Target, a HEPN domain-containing protein from a Candidatus Bathyarchaeota archaeon: MAVNDKISKALKSAINHLENSISTLKNKDENSFADAVWHVAAELEYALFLFSVTLQNEKDKSGWRINPKRKKYEVGQTLVTVQNLLNEAEKHMESKKLLDAYKKTYIARHHILKVQEDLAKKKREALKKKAGKAKK

Starting nanobody, numbered sequentially along the chain: EVQLVESGGGVVQPGGSLRLSCVASRIIENLDFMAWYRQTPGNQRDWLATISLGGFTFYADSVKGRFTVSRDNAKNTVYLQMNSLRPEDTALYYCRDLINNYWGQGTLVTVSS

Computed backbone of the complex, before any changes:
């Protein structure tokens, strides 16, 4: 399987896991949601790894840097944003615009990392509340 | 510009272990995708393992289960733990920054009885 086909497969898999994350979020199934988000992250990390191997000999002489925009965090909106970015990345892959697909995927991965950090923060806060009660 | 410096290479018997280190000499941005490669004389450099900023790891089939890549972001260092070493693992081992396409100088690993 050619590297570009592996990238496209990983992007499709990430989109499927993302749909599951949206569904499990609506159902308030926190464990399944965290698992689905983790799988989105894993697929995006794999895709970005493959992009990095494929693009290693191309030079970006514009000095371009990947700087994801900051937005107010809201999990539902963040997942929709990721969905749009990955759909755009797929279209770029179909058009053989590998660098453009890479940029969209990298931004999407940044958003997923925010979702994971928010989940970790909520877990830490819940553990602190339990620890405070236990120490009384 | 980043300079990558590998260390930890040496001579070891078959079945032995070594831990390689790769330190970035200057920090301009956080290291993201960092990889280990190896090269034998007359051959291209072979990819072995990659680790992302988020800690996701990827391995070549030839080293799965024997090699482990890890990172310490506070020290800007990436490691390759090599276990169950075989004579065919004898090579010059390189660290590479995949995003910025920088290579280290290499560290020699020799596995022989």
């Amino acid at each position: 399987m050619a590297v570009n086909d592996k990238i496209s497969k990983a992007l499709k898999s990430a989109i499927n896991h993302l749909e599951n994350s949206i569904s499990t979020l609506k159902n308030k199934d926190e464990n399944s949601f965290a698992d689905a988000v983790w799988h989105v992250a894993a697929e995006l990390e794999y895709a970005l790894f493959l992009f990095s191997v494929t693009l290693q000999n191309e030079k970006d002489k514009s000095g371009w840097r990947i700087n994801p925009k900051r937005k107010k965090y809201e999990v539902g909106q963040t997942l929709v944003t990721v969905q749009n970015l990955l759909n755009e990345a797929e279209k770029h892959m179909e058009s053989k615009k590998l660098l453009d697909a890479y940029k969209k995927t990298y931004i999407a991965r940044h958003h997923i990392l925010k979702v994971q950090e928010d989940l970790a923060k909520k877990k830490r806060e819940a553990l602190k509340k339990k620890a405070g009660k236990a120490k009384k | 510009e980043v300079q990558l410096v590998e260390s930890g290479g040496g001579v070891v018997q078959p079945g032995g272990s070594l831990r390689l280190s790769c330190v970035a000499s200057r920090i301009i941005e956080n290291l993201d995708f960092m990889a280990w490669y190896r090269q034998t004389p007359g051959n291209q450099r072979d990819w072995l393992a990659t680790i992302s900023l988020g800690g996701f790891t990827f391995y070549a089939d030839s080293v799965k289960g024997r090699f482990t890549v890890s990172r310490d972001n506070a020290k800007n260092t990436v490691y390759l733990q090599m276990n169950s070493l075989r004579p065919e693992d004898t090579a010059l081992y390189y660290c590479r920054d995949l995003i910025n396409n920088y290579w280290g100088q290499g560290t020699l690993v020799t596995v022989s009885s």

All structures here are computed, and every gain, loss or tie in binding is a prediction rather than a measurement.

## Variant 1: L98I

L98I, in CDR3, is probably a neutral change for predicted binding. Neither the starting design nor this variant docks convincingly, so there are no contacts to compare. The starting design remains the incumbent.

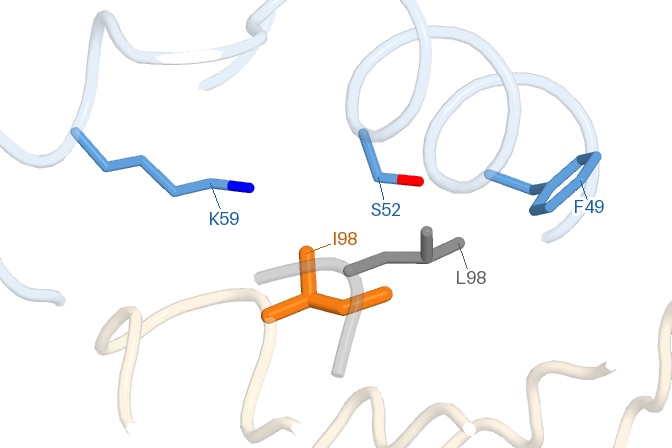
L98I near target Phe49, Ser52 and Lys59, with the old side chain gray, the new one orange and target residues blue. Dashes in these pictures mark polar contacts in a single prediction; the description keeps to bonds found in a majority of the models.

## Variant 2: G54N

The predicted consequence of G54N, in CDR2, is a gain in complex formation. The nanobody now takes up a credible position, with Asn54 resting against Leu113 on a target helix. Replacing glycine adds a side chain and restricts the backbone, and either could help settle the loop. This variant becomes the incumbent.

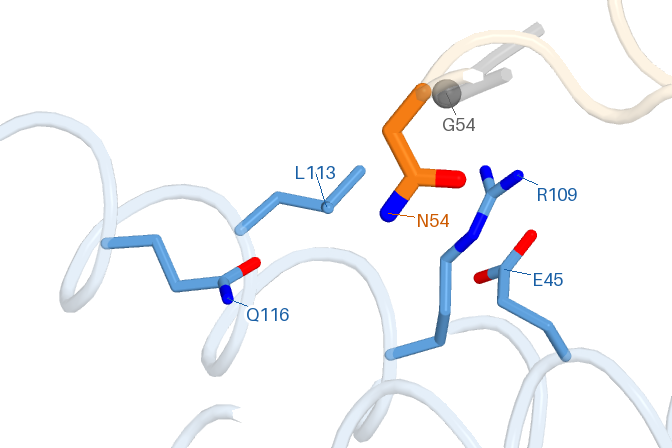
G54N with target Glu45, Arg109, Leu113 and Gln116.

## Variant 3: I28T and L98Q

With I28T and L98Q, modelled association seems to improve. Position 28, in CDR1, makes no lasting contact with the target as either residue. In CDR3, Gln98 lies against target Ser52, as Leu98 did. An amide may suit that small polar neighbour better than a hydrocarbon does, but the credit cannot be divided between the edits. Both are carried forward.

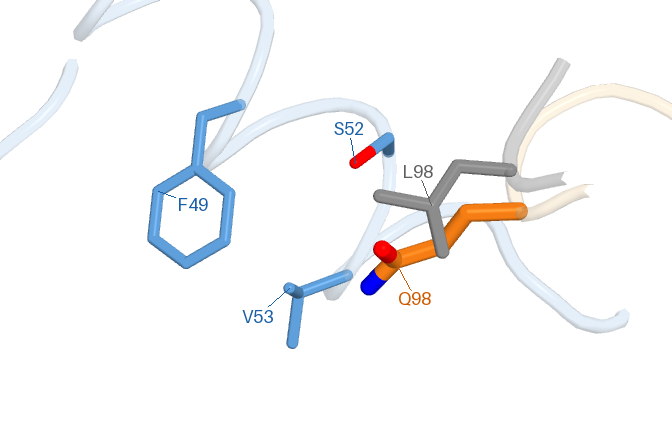
L98Q with target Phe49, Ser52 and Val53.

## Variant 4: Q98Y

Q98Y is predicted to make a worse binder. Tyr98 keeps the contact with target Ser52 and also reaches Val53, so touching more of the helix is not enough. The rigid ring may fit here less comfortably than a flexible amide. The incumbent keeps Gln98.

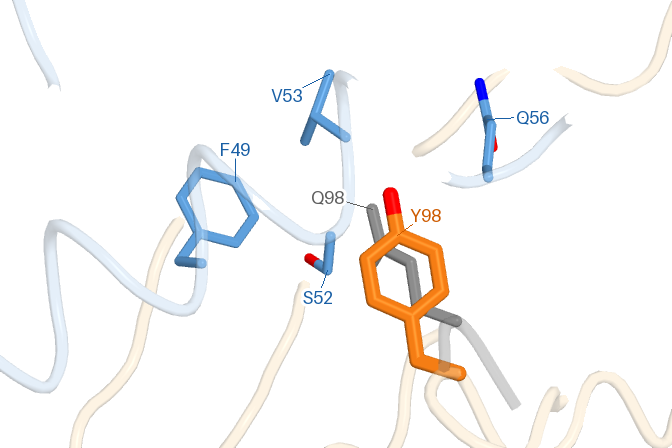
Q98Y with target Phe49, Ser52, Val53 and Gln56.

## Variant 5: N101I

For N101I, in CDR3, the computed consequence is a loss in binding. Asn101 only grazes Gln56 in a target loop, whereas Ile101 lies against Lys59. A hydrophobic side chain may be a poor trade beside this polar loop, though the contacts give no clear reason. The edit is not kept.

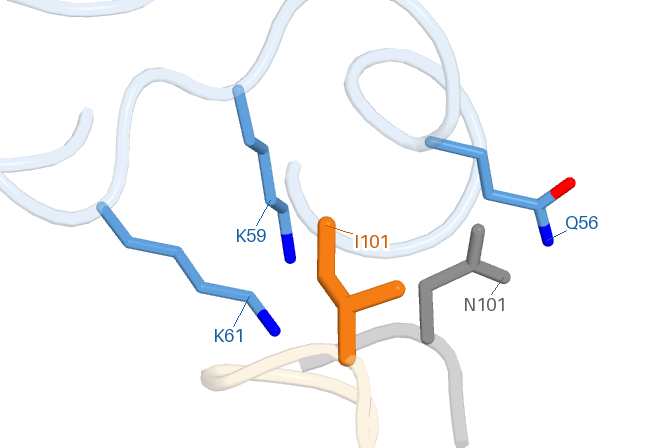
N101I with target Gln56, Lys59 and Lys61.

## Variant 6: N54G and F56Y

With N54G and F56Y, both in CDR2, predicted association deteriorates. In the incumbent, Asn54 hydrogen-bonds to target Glu45 and rests on Leu113, while glycine only skims both. Tyr56 keeps the phenylalanine's contacts with target Ala42 and Glu45 and adds Ala41. Elsewhere, binder Glu29 gains a salt bridge to target Arg65, and binder Arg96 loses its hydrogen bond to Gln56.

Undoing the helpful edit of variant 2 is a plausible cause, but the tyrosine's own effect is not isolated. The incumbent stands.

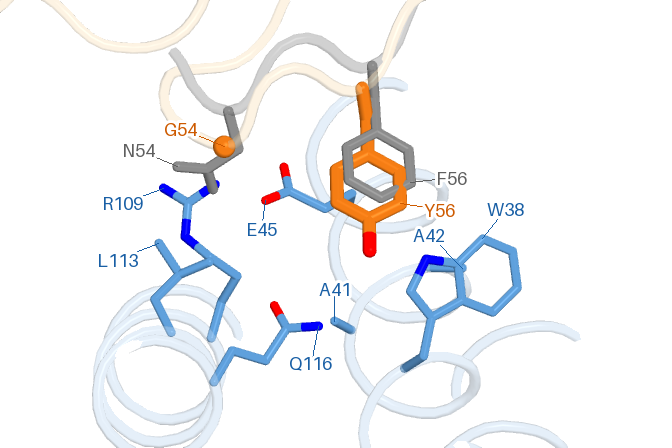
F56Y and N54G with target Trp38, Ala41, Ala42, Glu45, Arg109, Leu113 and Gln116.

## Variant 7: F33Y

F33Y, in CDR1, gives a much worse binder by prediction. Phe33 sits against Leu48 and Phe49, a hydrophobic patch on a target helix, and with tyrosine the complex no longer has a reliable arrangement. The added hydroxyl may find neither room nor a hydrogen-bonding partner there. Phe33 stays.

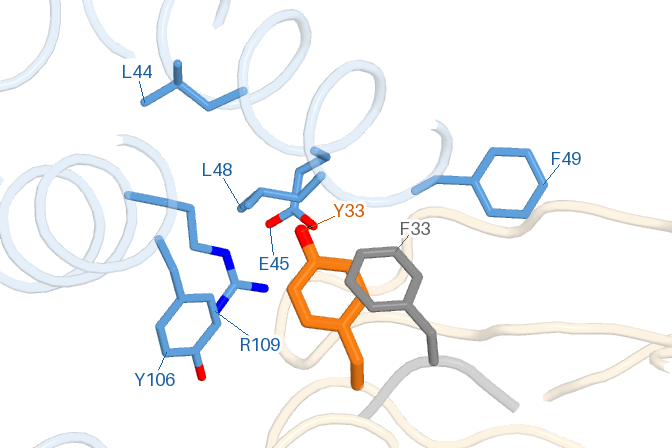
F33Y with target Leu44, Glu45, Leu48, Phe49, Tyr106 and Arg109.

## Variant 8: D32A

D32A, also in CDR1, brings a large predicted loss in complex formation. Asp32 hydrogen-bonds to target Tyr106 and forms a salt bridge with Arg109, about one helical turn along. Alanine can do neither, and the docking becomes uncertain, which suggests that the carboxylate anchors the nanobody. The incumbent is unchanged.

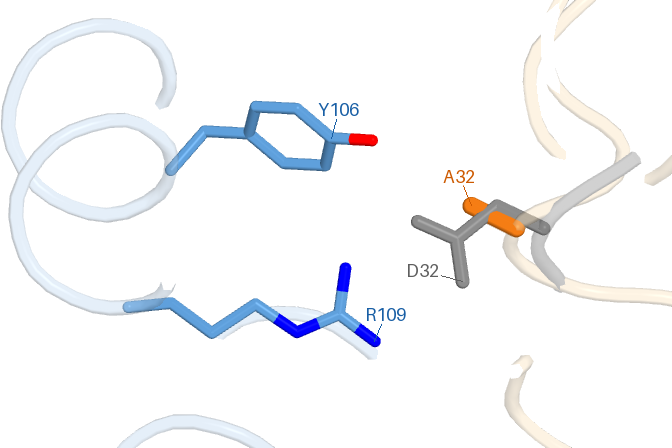
D32A, with the variant laid onto the incumbent's pose, beside target Tyr106 and Arg109.

## Variant 9: F56H

With F56H, modelled association deteriorates sharply. Phe56 in CDR2 covers target Ala42 and Glu45, while the histidine variant finds no convincing placement. Tyrosine at least preserved docking in variant 6, so this site probably needs more nonpolar surface than histidine's smaller, more polar ring offers. Phe56 is retained.

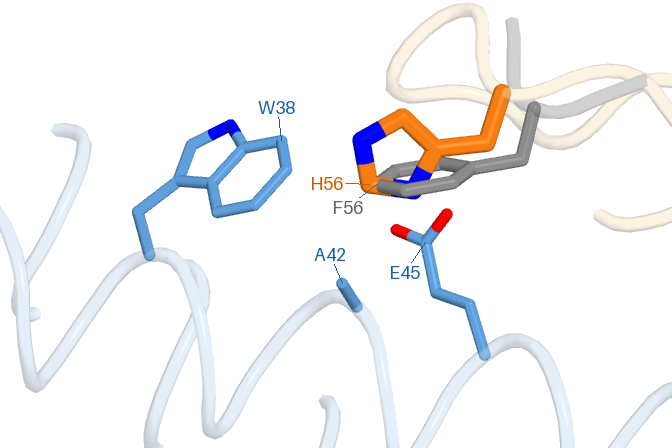
F56H with target Trp38, Ala42 and Glu45.

## Variant 10: T50I

T50I, in CDR2, is expected to make a better binder. Both residues lie against target Phe49, but isoleucine replaces threonine's hydroxyl with hydrocarbon, which probably suits the aromatic ring better. Binder framework residue Trp47 also gains contact with target Val53, although binder Arg96 loses its hydrogen bond to Gln56. This variant is the new incumbent.

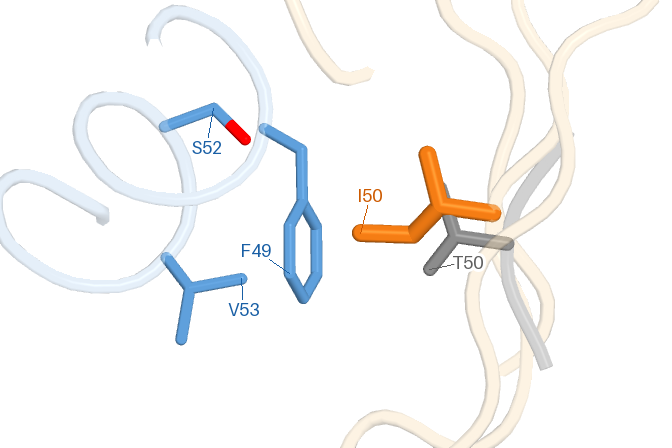
T50I with target Phe49, Ser52 and Val53.

## Variant 11: N101I

N101I, now made alongside Ile50, yields a predicted gain in binding. Asn101 has no persistent target contact in this incumbent, and Ile101 only brushes the loop residues Glu58, Lys59 and Lys61. Binder Arg96 comes to rest against target Gln56.

The same edit lost ground in variant 5, and T50I is the only sequence difference between the two backgrounds. Such light contacts do not explain the reversal, though a shift in how CDR3 sits is possible. Ile101 joins the incumbent.

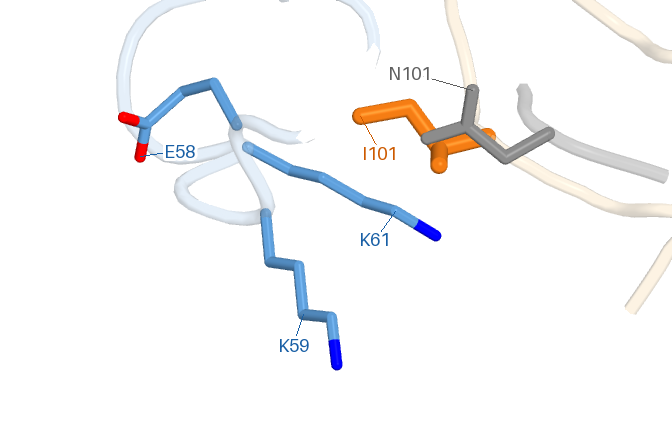
N101I with target Glu58, Lys59 and Lys61.

## Variant 12: D32R

With D32R, computed association falls steeply. Asp32 both touches and hydrogen-bonds to target Tyr106, and pairs with Arg109. Arginine would put a long, positive side chain next to that positive partner, and the variant has no dependable docking. Alanine fared badly too, so losing the carboxylate may be enough even without repulsion. Asp32 stays.

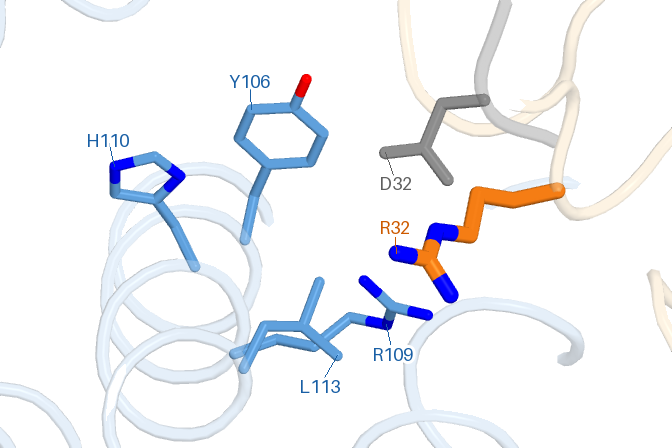
D32R with target Tyr106, Arg109, His110 and Leu113.

## Variant 13: F33V

F33V is predicted to make a far worse binder. In the current incumbent, Phe33 rests on target Glu45 and Leu48, and with valine the complex is no longer well defined. Valine is hydrophobic but probably too short to fill the ring's space. The edit is dropped.

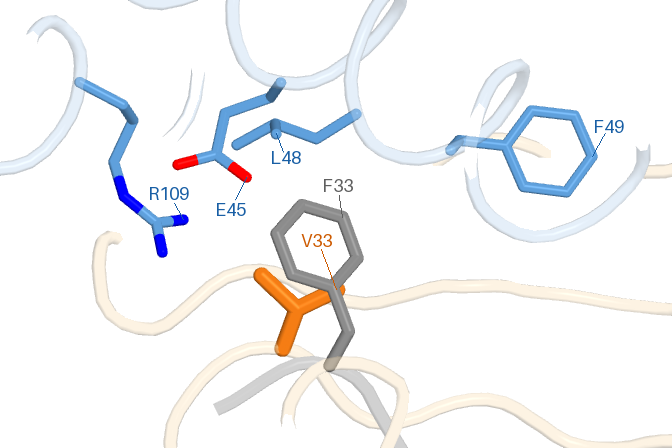
F33V with target Glu45, Leu48, Phe49 and Arg109.

## Variant 14: F33W

The modelled consequence of F33W is a large loss in binding. Tryptophan offers a bigger ring where Phe33 meets target Glu45 and Leu48, yet no trustworthy complex emerges. Together with tyrosine and valine, this suggests a site closely matched to phenylalanine in size and polarity. The incumbent holds.

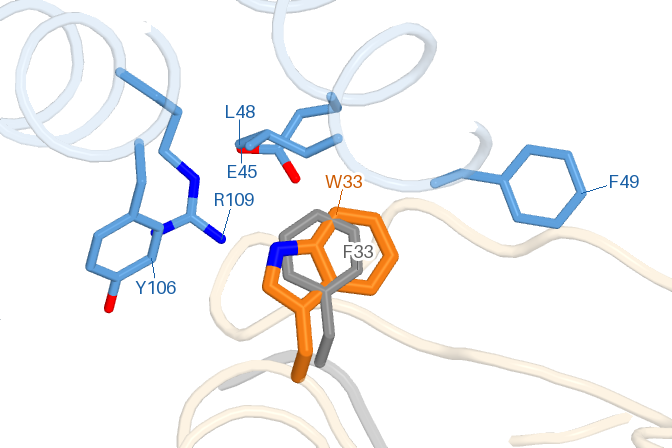
F33W with target Glu45, Leu48, Phe49, Tyr106 and Arg109.

## Variant 15: F58H and N100D

With F58H and N100D, predicted association weakens greatly. Phe58 in CDR2 spans target Glu45, Tyr46 and Phe49, whereas Asn100 in CDR3 makes only glancing contact with Lys61. The variant cannot be placed on the target with confidence. Losing the well-packed phenyl ring is the likelier cause, but neither edit is tested alone, and neither is kept.

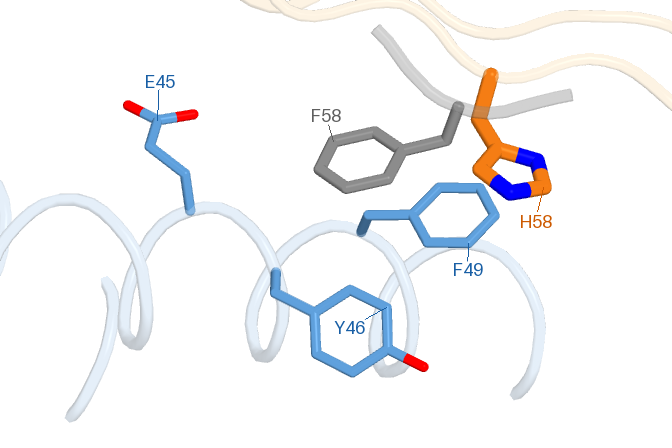
F58H with target Glu45, Tyr46 and Phe49.

## The final design

The best design overall is variant 11, which carries I28T, T50I, G54N, L98Q and N101I. It is predicted to bind far better than the starting nanobody, and its interface is modelled with confidence.

Final sequence: EVQLVESGGGVVQPGGSLRLSCVASRITENLDFMAWYRQTPGNQRDWLAIISLNGFTFYADSVKGRFTVSRDNAKNTVYLQMNSLRPEDTALYYCRDQINIYWGQGTLVTVSS

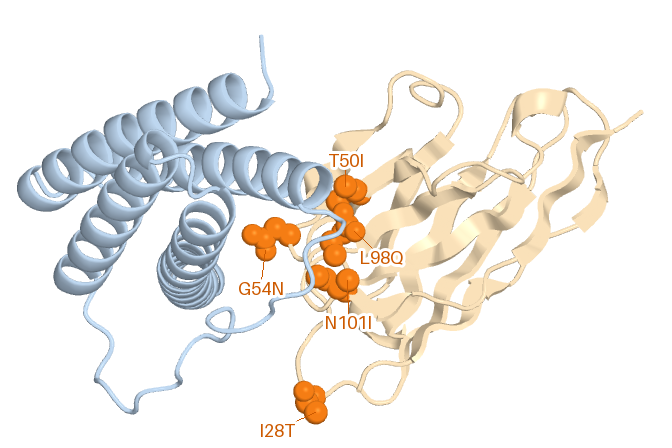
The whole final complex, with the target pale blue, the binder pale orange and the side chains that differ from the start as orange spheres.

## What this target wants

The predictions favor hydrophobic cover along the target helix from Ala42 to Val53. Binder Phe33 meets Glu45 and Leu48, Phe56 meets Ala42 and Glu45, and Phe58 spans Glu45, Tyr46 and Phe49. Binder Ile50 and Trp47 also contact Phe49, with Trp47 reaching Val53. Phenylalanine is preferred at 33, 56 and 58, with the evidence strongest at 33 and least direct at 58. Isoleucine is preferred over threonine at 50.

They also favor a carboxylate at binder position 32, facing target Tyr106 and Arg109, with binder Ile99 adding contact to Tyr106. Other polar links surround the core. Binder Gln98 hydrogen-bonds to target Ser52, and the binder's own Ser52 to Glu45. Binder Tyr37 and Arg96 hydrogen-bond to target Gln56, the latter through the target's backbone, and binder Glu29 pairs with Arg65. Of these, only position 98 is varied.

Asn54 and Ile101 each improve predicted binding when adopted, although neither is a prominent contact in the final model, and the benefit of Ile101 depends on its background. The predictions argue against removing or reversing the charge at 32, putting a smaller, larger or more polar side chain at 33, and using histidine at 56 or tyrosine at 98. Histidine at 58 is probably best avoided too.